# A nanobody against an aldehyde-activating protein

This site posed a problem of mixed chemistry. On an aldehyde-activating protein from Pseudomonadota, tryptophans, prolines and aliphatic side chains lay close to acidic and basic loop residues, so a binder had to cover nonpolar surface without stranding polar groups. All structures and binding outcomes here were computed from models of the complex, and none was measured.

Target sequence: MRKGSCLCGGVAFELHGPLRPVLACHCHQCRKTSGHYWACTSVPKHKLVLTKQETLSWYTSSPSAQRGFCHRCGASLFWQWHDSDAISVAAGSLDDDSACEFDQHIFSATKGSYYSIPSNEAVRPPEQDIDASN

Starting nanobody: QVQLVESGGGLVQPGGRLRLSCAASGFTFSYAYMQWYRQSPGTERELVAAITSSGSKTDYGDSVKGRFTISRDNAKTTVYLEMNSLKPEDTATYYCSAWTIYDFYWGRGTQVTVSS

Predicted complex (target, then binder):
């Protein structure tokens, strides 16, 4: 079990069970909401337990997805595809990230121009970055 | 249409060995995080083994460490579980699981029975 929160503590949660390895998403939405690529792990929905949610808000970011954030401190915490049984969680919101393993960069075609991806980190080919049907 | 099809289960005596396979289709296998789970009647599914997309890191449940080995062949879009020194408590339905960037998926399972 791993604990996490937004900066102000108005959103707090527990992740139960194994974490999906961390993906770094360079898509436009992730960059707009986080200020850089957004690095996330994932668990099945029922393995995320919200312990505090008083400042949690959801933004419908596309017809098929929503983003959870703290409306008090601004932390971009969650991403969820509506038809998915999984939820993505900001890796930087975990209190202890020692179980996090980096996997790969996704949506690199829209990466910011101000940084490079280290050559020893895997990059998913952009032609494989297909939206979930919308 | 994600499909995960397990095979290689069966009846084996204690101390025996089996090799399970999971054939995958409907997603880009080489970028998926792959896992094996098992479930006995009256219990929750438990993680048996996991392997990263490149195969560079593996993880195992405590009860199978040193006896089971997960591997993958990205060219054949297949993940394997080599099971050695099988015990009656390894009797379960074994499920393949895949994580993609959007979701996770389960196979239909294959039965392993360890019994004299």
């Amino acid at each position: 079990m791993r604990k996490g929160s937004c900066l102000c503590g108005g959103v707090a949660f527990e992740l139960h069970g194994p974490l999906r390895p961390v993906l770094a998403c360079h898509c436009h939405q992730c960059r707009k909401t986080s200020g850089h690529y957004w690095a996330c792990t994932s668990v099945p929905k029922h393995k995320l337990v919200l312990t505090k949610q008083e400042t949690l808000s959801w933004y419908t970011s596309s017809p098929s997805a929503q983003r959870g954030f703290c409306h008090r401190c601004g932390a971009s915490l969650f991403w969820q595809w509506h038809d998915s049984d999984a939820i993505s969680v900001a890796a930087g919101s975990l209190d202890d990230d020692s179980a996090c393993e980096f996997d790969q960069h996704i949506f690199s075609a829209t990466k910011g121009s101000y940084y490079s991806i280290p050559s020893n980190e895997a990059v998913r080919p952009p032609e494989q970055d297909i939206d979930a049907s919308n | 249409q994600v499909q995960l099809v397990e095979s290689g289960g069966g009846l084996v005596q204690p101390g025996g060995r089996l090799r399970l396979s999971c054939a995958a289709s409907g997603f880009t296998f080489s970028y998926a995080y792959m896992q094996w789970y098992r479930q006995s009647p009256g219990t929750e599914r438990e993680l048996v083994a996991a392997i990263t997309s490149s195969g560079s890191k593996t993880d195992y449940g405590d009860s199978v460490k040193g006896r089971f080995t997960i591997s993958r062949d990205n060219a054949k879009t297949t993940v394997y579980l080599e099971m050695n020194s099988l015990k009656p408590e390894d009797t379960a339905t074994y499920y393949c699981s895949a994580w993609t960037i959007y979701d996770f998926y389960w196979g239909r399972g294959t039965q392993v029975t360890v019994s004299s």

Numbering is sequential along each chain and follows no antibody scheme. Each mutant was made from, and compared with, the best design so far, called the incumbent.

## CDR3 and the contact with target P21

Taken on its own, I101→Q in CDR3 was predicted to disfavor binding strongly. The isoleucine had packed against target I106 and R124, and the mutant could not be placed with confidence. In this background, an amide may have been a poor trade for a nonpolar contact.

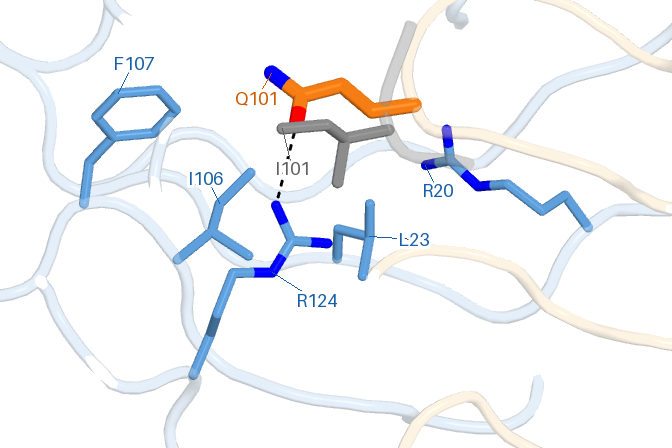
I101→Q near target L23, I106 and R124, with the old side chain in gray, the new one in orange and target residues in blue. Here and below, any dashes link polar atoms that lie close in one sampled model; the description keeps to bonds found in a majority of the models.

The complex with the binder bearing Y33→F was likely looser than the incumbent's. This CDR1 tyrosine had rested on target P21, a common pairing of aromatic and proline rings. Phenylalanine lacks only the hydroxyl, which had no identified partner, so the contacts did not explain the decline or the uncertain pose.

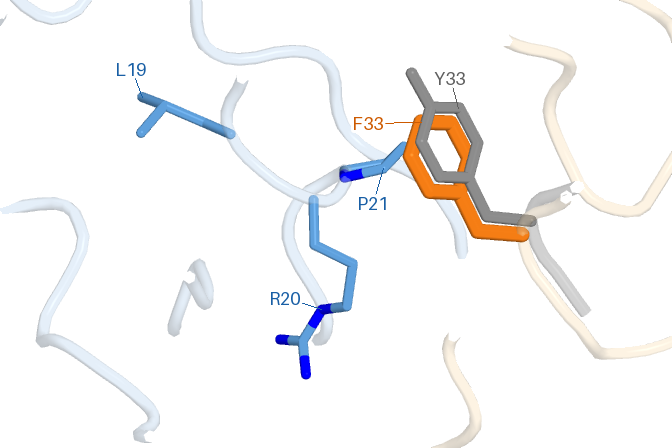
Y33→F beside target L19, R20 and P21.

Against the incumbent, Y33→L, Y102→M, D103→K and F104→R together were predicted to leave a much poorer binder. Binder Y102 had lain against target W79 and W81, binder D103 had hydrogen-bonded to target S84, and binder F104 had covered target P44 and A86. No reliable pose emerged. Losing aromatic rings while adding positive charge plausibly suited this surface badly, but no one mutation could be blamed.

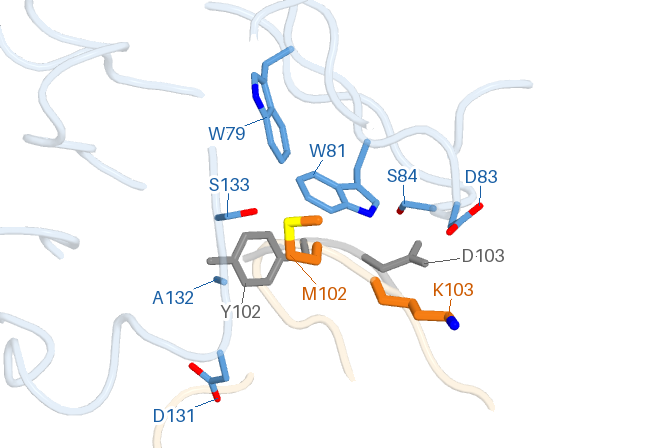
Y102→M and D103→K among target W79, W81, D83 and S84.

## CDR2, CDR1 and the polar edge

In the S53→E mutant, predicted recognition of the target was poorer than in the incumbent. The CDR2 serine had hydrogen-bonded to target D103. The new pose was uncertain, but glutamate would bring a longer, negatively charged side chain toward that aspartate, making repulsion a reasonable inference.

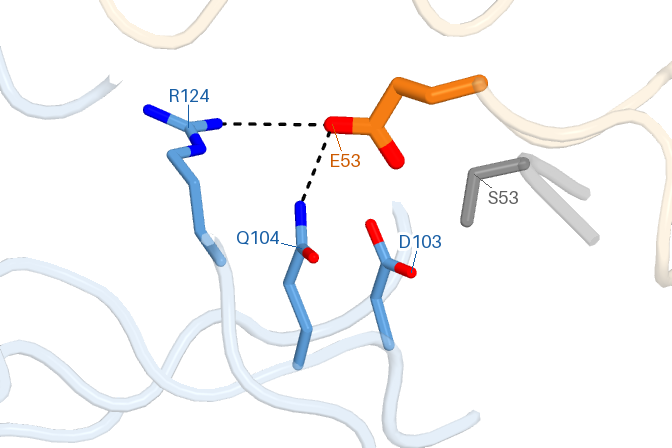
S53→E near target D103, Q104 and R124.

As a set, Y33→L, S53→Y, K57→L and F104→R appeared in the model to disfavor binding heavily. They removed the binder's rings from target P21 and P44, put a bulky residue beside target D103, and took away the CDR2 lysine that had formed a salt bridge with target E101. Without a dependable pose, these possible costs could not be separated.

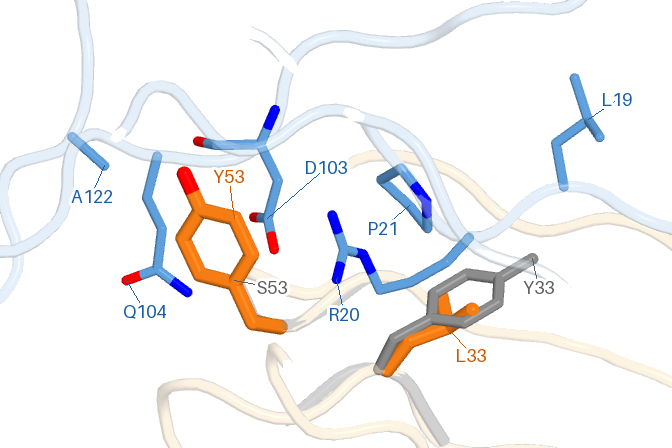
S53→Y and Y33→L, with the mutant laid onto the earlier design's pose, near target P21, D103 and Q104.

With Y33→F, S53→Y, I101→L and D103→G, the complex was likely far looser than the incumbent's. The binder lost the side chains that had hydrogen-bonded to target D103 and S84, and its contact with target I106 changed shape. Glycine may also have made CDR3 more flexible, although the model settled on no arrangement that could support this.

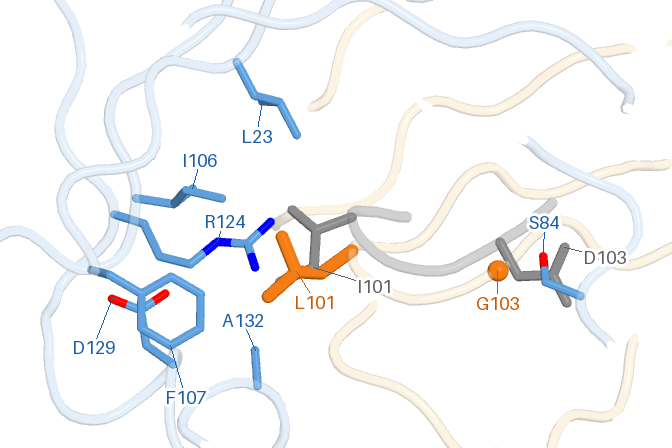
I101→L and D103→G near target S84, I106 and R124.

Y31→L was predicted to leave the nanobody a poorer binder than the incumbent. This CDR1 tyrosine had spread across target Q104, R124 and P125, with its backbone hydrogen-bonded to Q104. Leucine could in principle keep the backbone bond, so the broad, flat ring was probably what mattered, though the mutant's placement was unresolved.

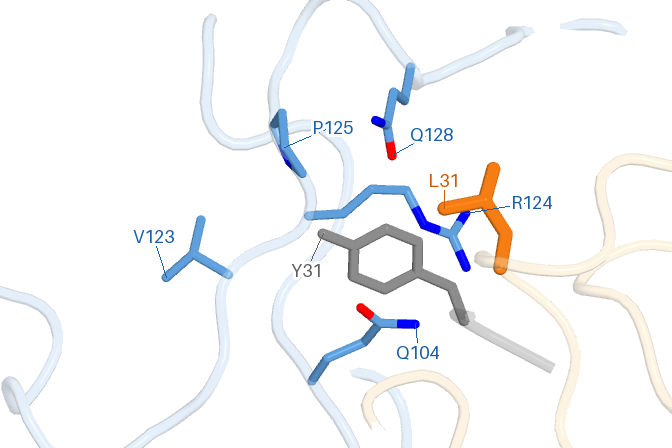
Y31→L beside target Q104, R124 and P125.

## CDR3 on the target's strands

In the mutant combining Y33→V, Q35→Y, W99→D and F104→L, predicted recognition was much poorer than in the incumbent. Binder W99 had spanned target R20, S42, V43, P44 and A86, whereas binder Q35 had only grazed target P18. Replacing that large ring with a small carboxylate was the obvious suspect, but it was never tested alone, and the mutant gave no trustworthy pose.

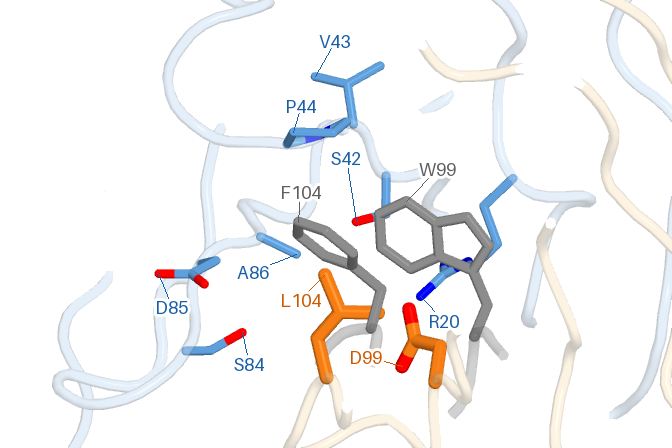
W99→D and F104→L near target R20, S42, V43, P44 and A86.

By itself, F104→T was predicted to disfavor binding sharply. The phenylalanine had packed against target P44, D85 and A86, and the model could not place the mutant reliably. Threonine is short and partly polar, and probably offered too little nonpolar surface to cover the proline.

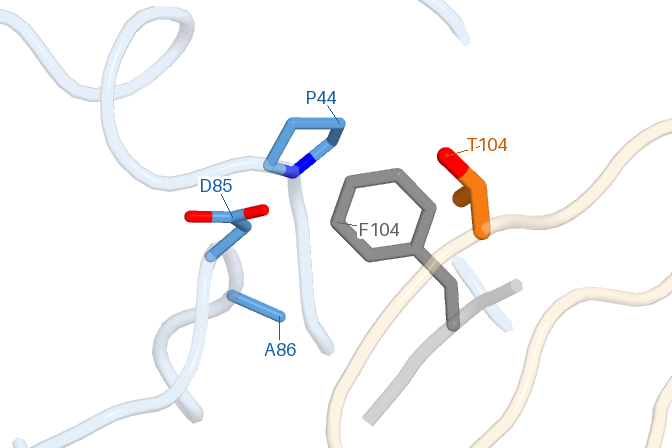
F104→T beside target P44, D85 and A86.

The complex with the binder bearing Y33→F, T52→M, I101→Q and D103→V was likely tighter than the incumbent's, and this mutant took its place. Binder F33 stayed on target P21. In CDR2, T52 had scarcely reached that proline, while the longer methionine packed against it and against target E101 and D103. Binder V103 gave up the hydrogen bond to target S84 but kept a nonpolar contact with target W81.

Binder Q101 packed against target L23, I106 and I130. It also hydrogen-bonded to target R124 and the backbone of I130, and through its own backbone to target R20. Since Y33→F and I101→Q had each fared worse alone, their effects may have depended on their neighbors, or the other mutations may have outweighed them. The gain belonged to the combination.

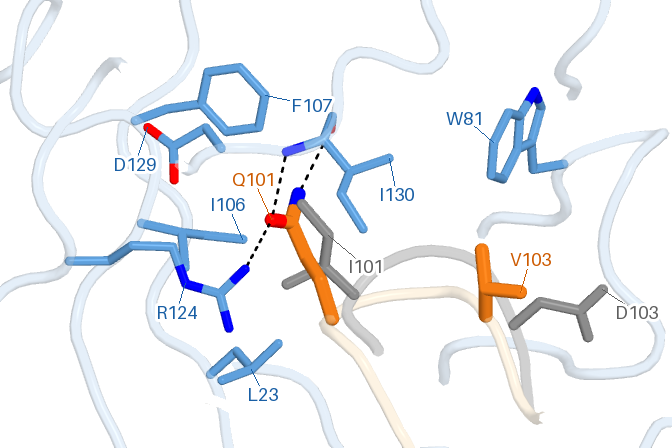
I101→Q and D103→V among target L23, W81, I106, R124 and I130.

Against this new incumbent, Y102→W was predicted to make a better binder, and it was carried forward. The tyrosine had been touching target W79, I106 and A132. Tryptophan left A132, kept the other contacts and reached target C40, W81 and I130. The backbone hydrogen bond to target S84 persisted, joined by a bond to the backbone of target I130. The larger ring probably filled this nonpolar pocket more completely.

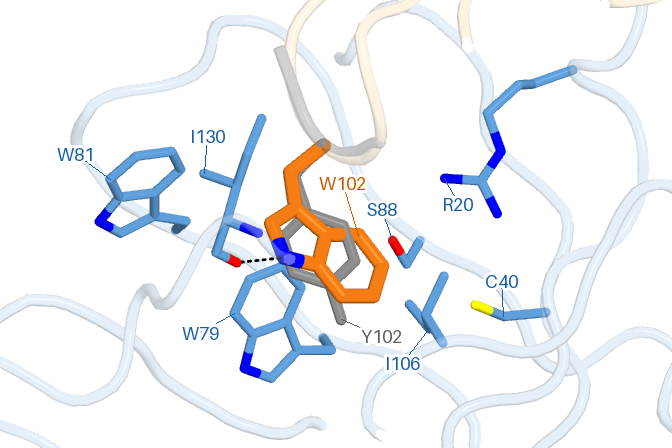
Y102→W among target C40, W79, W81, I106 and I130.

## The flanks: target P21, P44, D103 and W81

In the F33→I mutant, predicted recognition was far poorer than in the incumbent. The phenylalanine had packed on target P21, and with isoleucine no convincing pose was found. Both are hydrophobic, which suggested that the proline needed a flat face that a branched side chain could not supply.

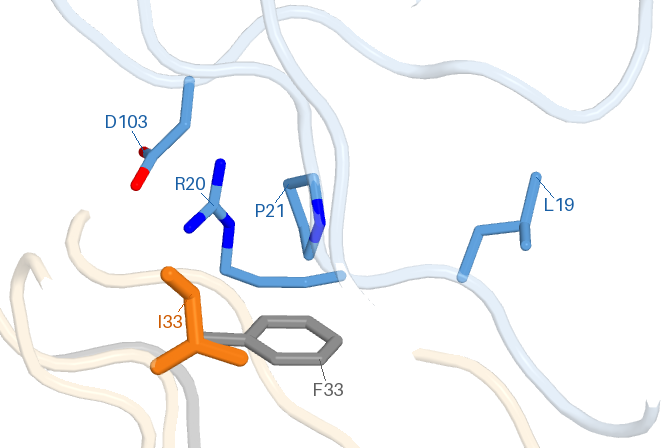
F33→I near target R20, P21 and D103.

Taken alone, F104→L appeared in the model to favor binding, and it entered the incumbent. Leucine kept the contact with target P44 and gave up those with D85 and A86, so the contacts did not explain the gain. Together with the earlier threonine result, in a different background, it suggested that this position needed nonpolar bulk but not a ring. The same mutation had been part of the much poorer set containing W99→D, which showed how little a group says about each member.

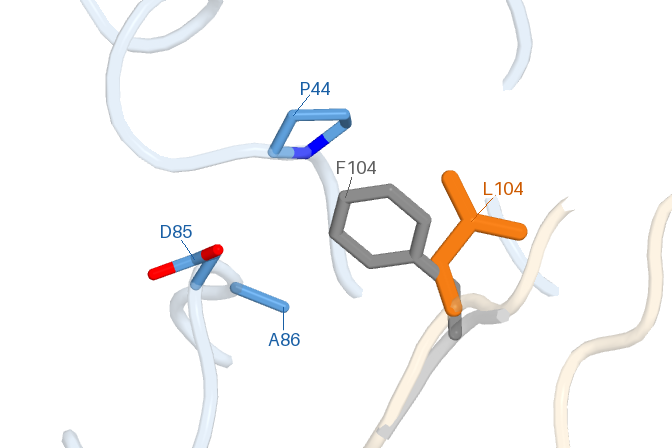
F104→L beside target P44, D85 and A86.

The complex with the S53→A binder was likely about as tight as the incumbent's, which was retained. Alanine lost the hydrogen bond to target D103 and only brushed D103 and Q104, while the backbone of binder Y31 gained a bond to target R124. The serine's bond thus seemed dispensable or readily offset, and the earlier trouble with glutamate more likely came from added charge or size.

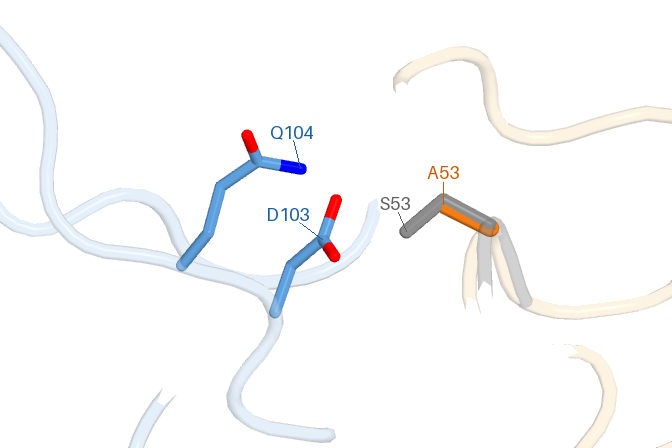
S53→A beside target D103 and Q104.

V103→Y was predicted to leave a poorer binder than the incumbent. Valine had touched target W81, and tyrosine touched both W81 and S84, so the extra contact brought no benefit. The ring may have been awkward to accommodate next to binder W102, but the contacts showed no clear cause.

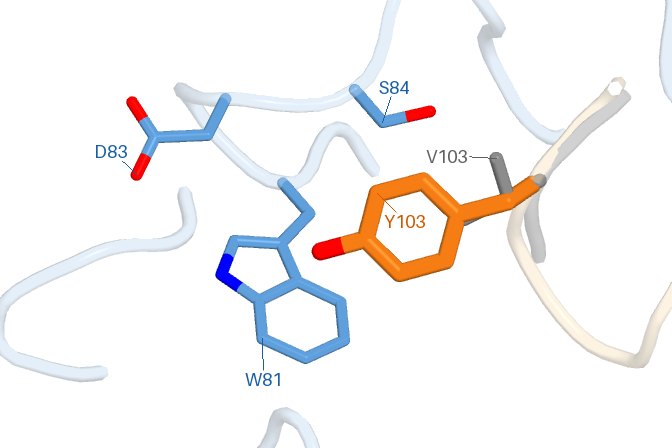
V103→Y near target W81, D83 and S84.

In the F33→M mutant, predicted recognition fell far below the incumbent's. Methionine still packed on target P21, as phenylalanine had, but binder W102 lost its contact with target C40. A rigid ring at position 33 may therefore have helped to seat CDR3 as well as to cover the proline.

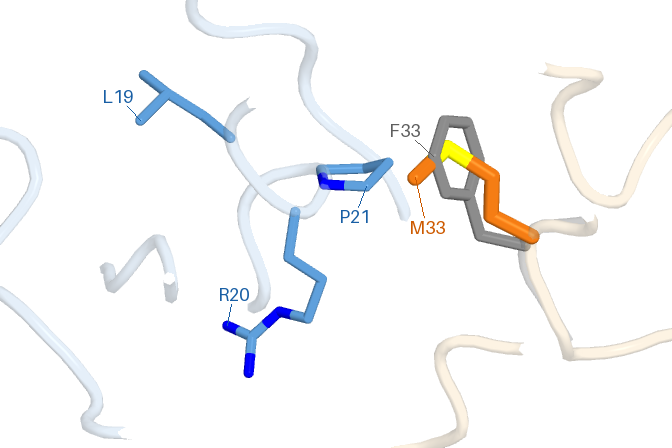
F33→M beside target L19, R20 and P21.

## The assembled interface

The best design overall carried Y33→F, T52→M, I101→Q, Y102→W, D103→V and F104→L. It was predicted to bind far better than the starting nanobody, and its interface was modelled with confidence.

Final nanobody: QVQLVESGGGLVQPGGRLRLSCAASGFTFSYAFMQWYRQSPGTERELVAAIMSSGSKTDYGDSVKGRFTISRDNAKTTVYLEMNSLKPEDTATYYCSAWTQWVLYWGRGTQVTVSS

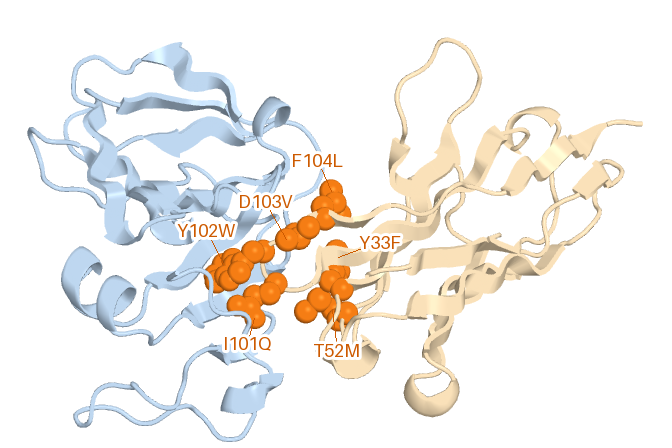
The whole final complex, with the target in pale blue, the binder in pale orange and the side chains that differ from the start as orange spheres.

## What this target wants

The predictions favored an interface carried by CDR3, with tryptophan at binder position 102 among target C40, W79, W81, I106 and I130. They favored leucine at 104 against target P44, and valine over tyrosine at 103 against target W81. Binder W99 covered target R20, S42, V43 and A86 and looked worth keeping, although its contribution was never isolated. Glutamine at 101 linked target R124 and I130, but was favored only in a set with binder F33, M52 and V103.

In CDR1, the predictions favored aromatic rings at position 31, against target R124 and P125, and at 33, against target P21. In CDR2, they favored a small, uncharged residue at 53. The modelled complex also had binder M52 on target P21 and D103, binder T28 hydrogen-bonded to target Q128, and framework L47 on target P18, with salt bridges from binder K57 to target E101 and from binder E44 to target K47. None of these was tested alone.

The changes to avoid, on these predictions, were aliphatic replacements for the binder's rings at 31 and 33, an acid at 53 facing target D103, tyrosine at 103, and a small polar residue at 104.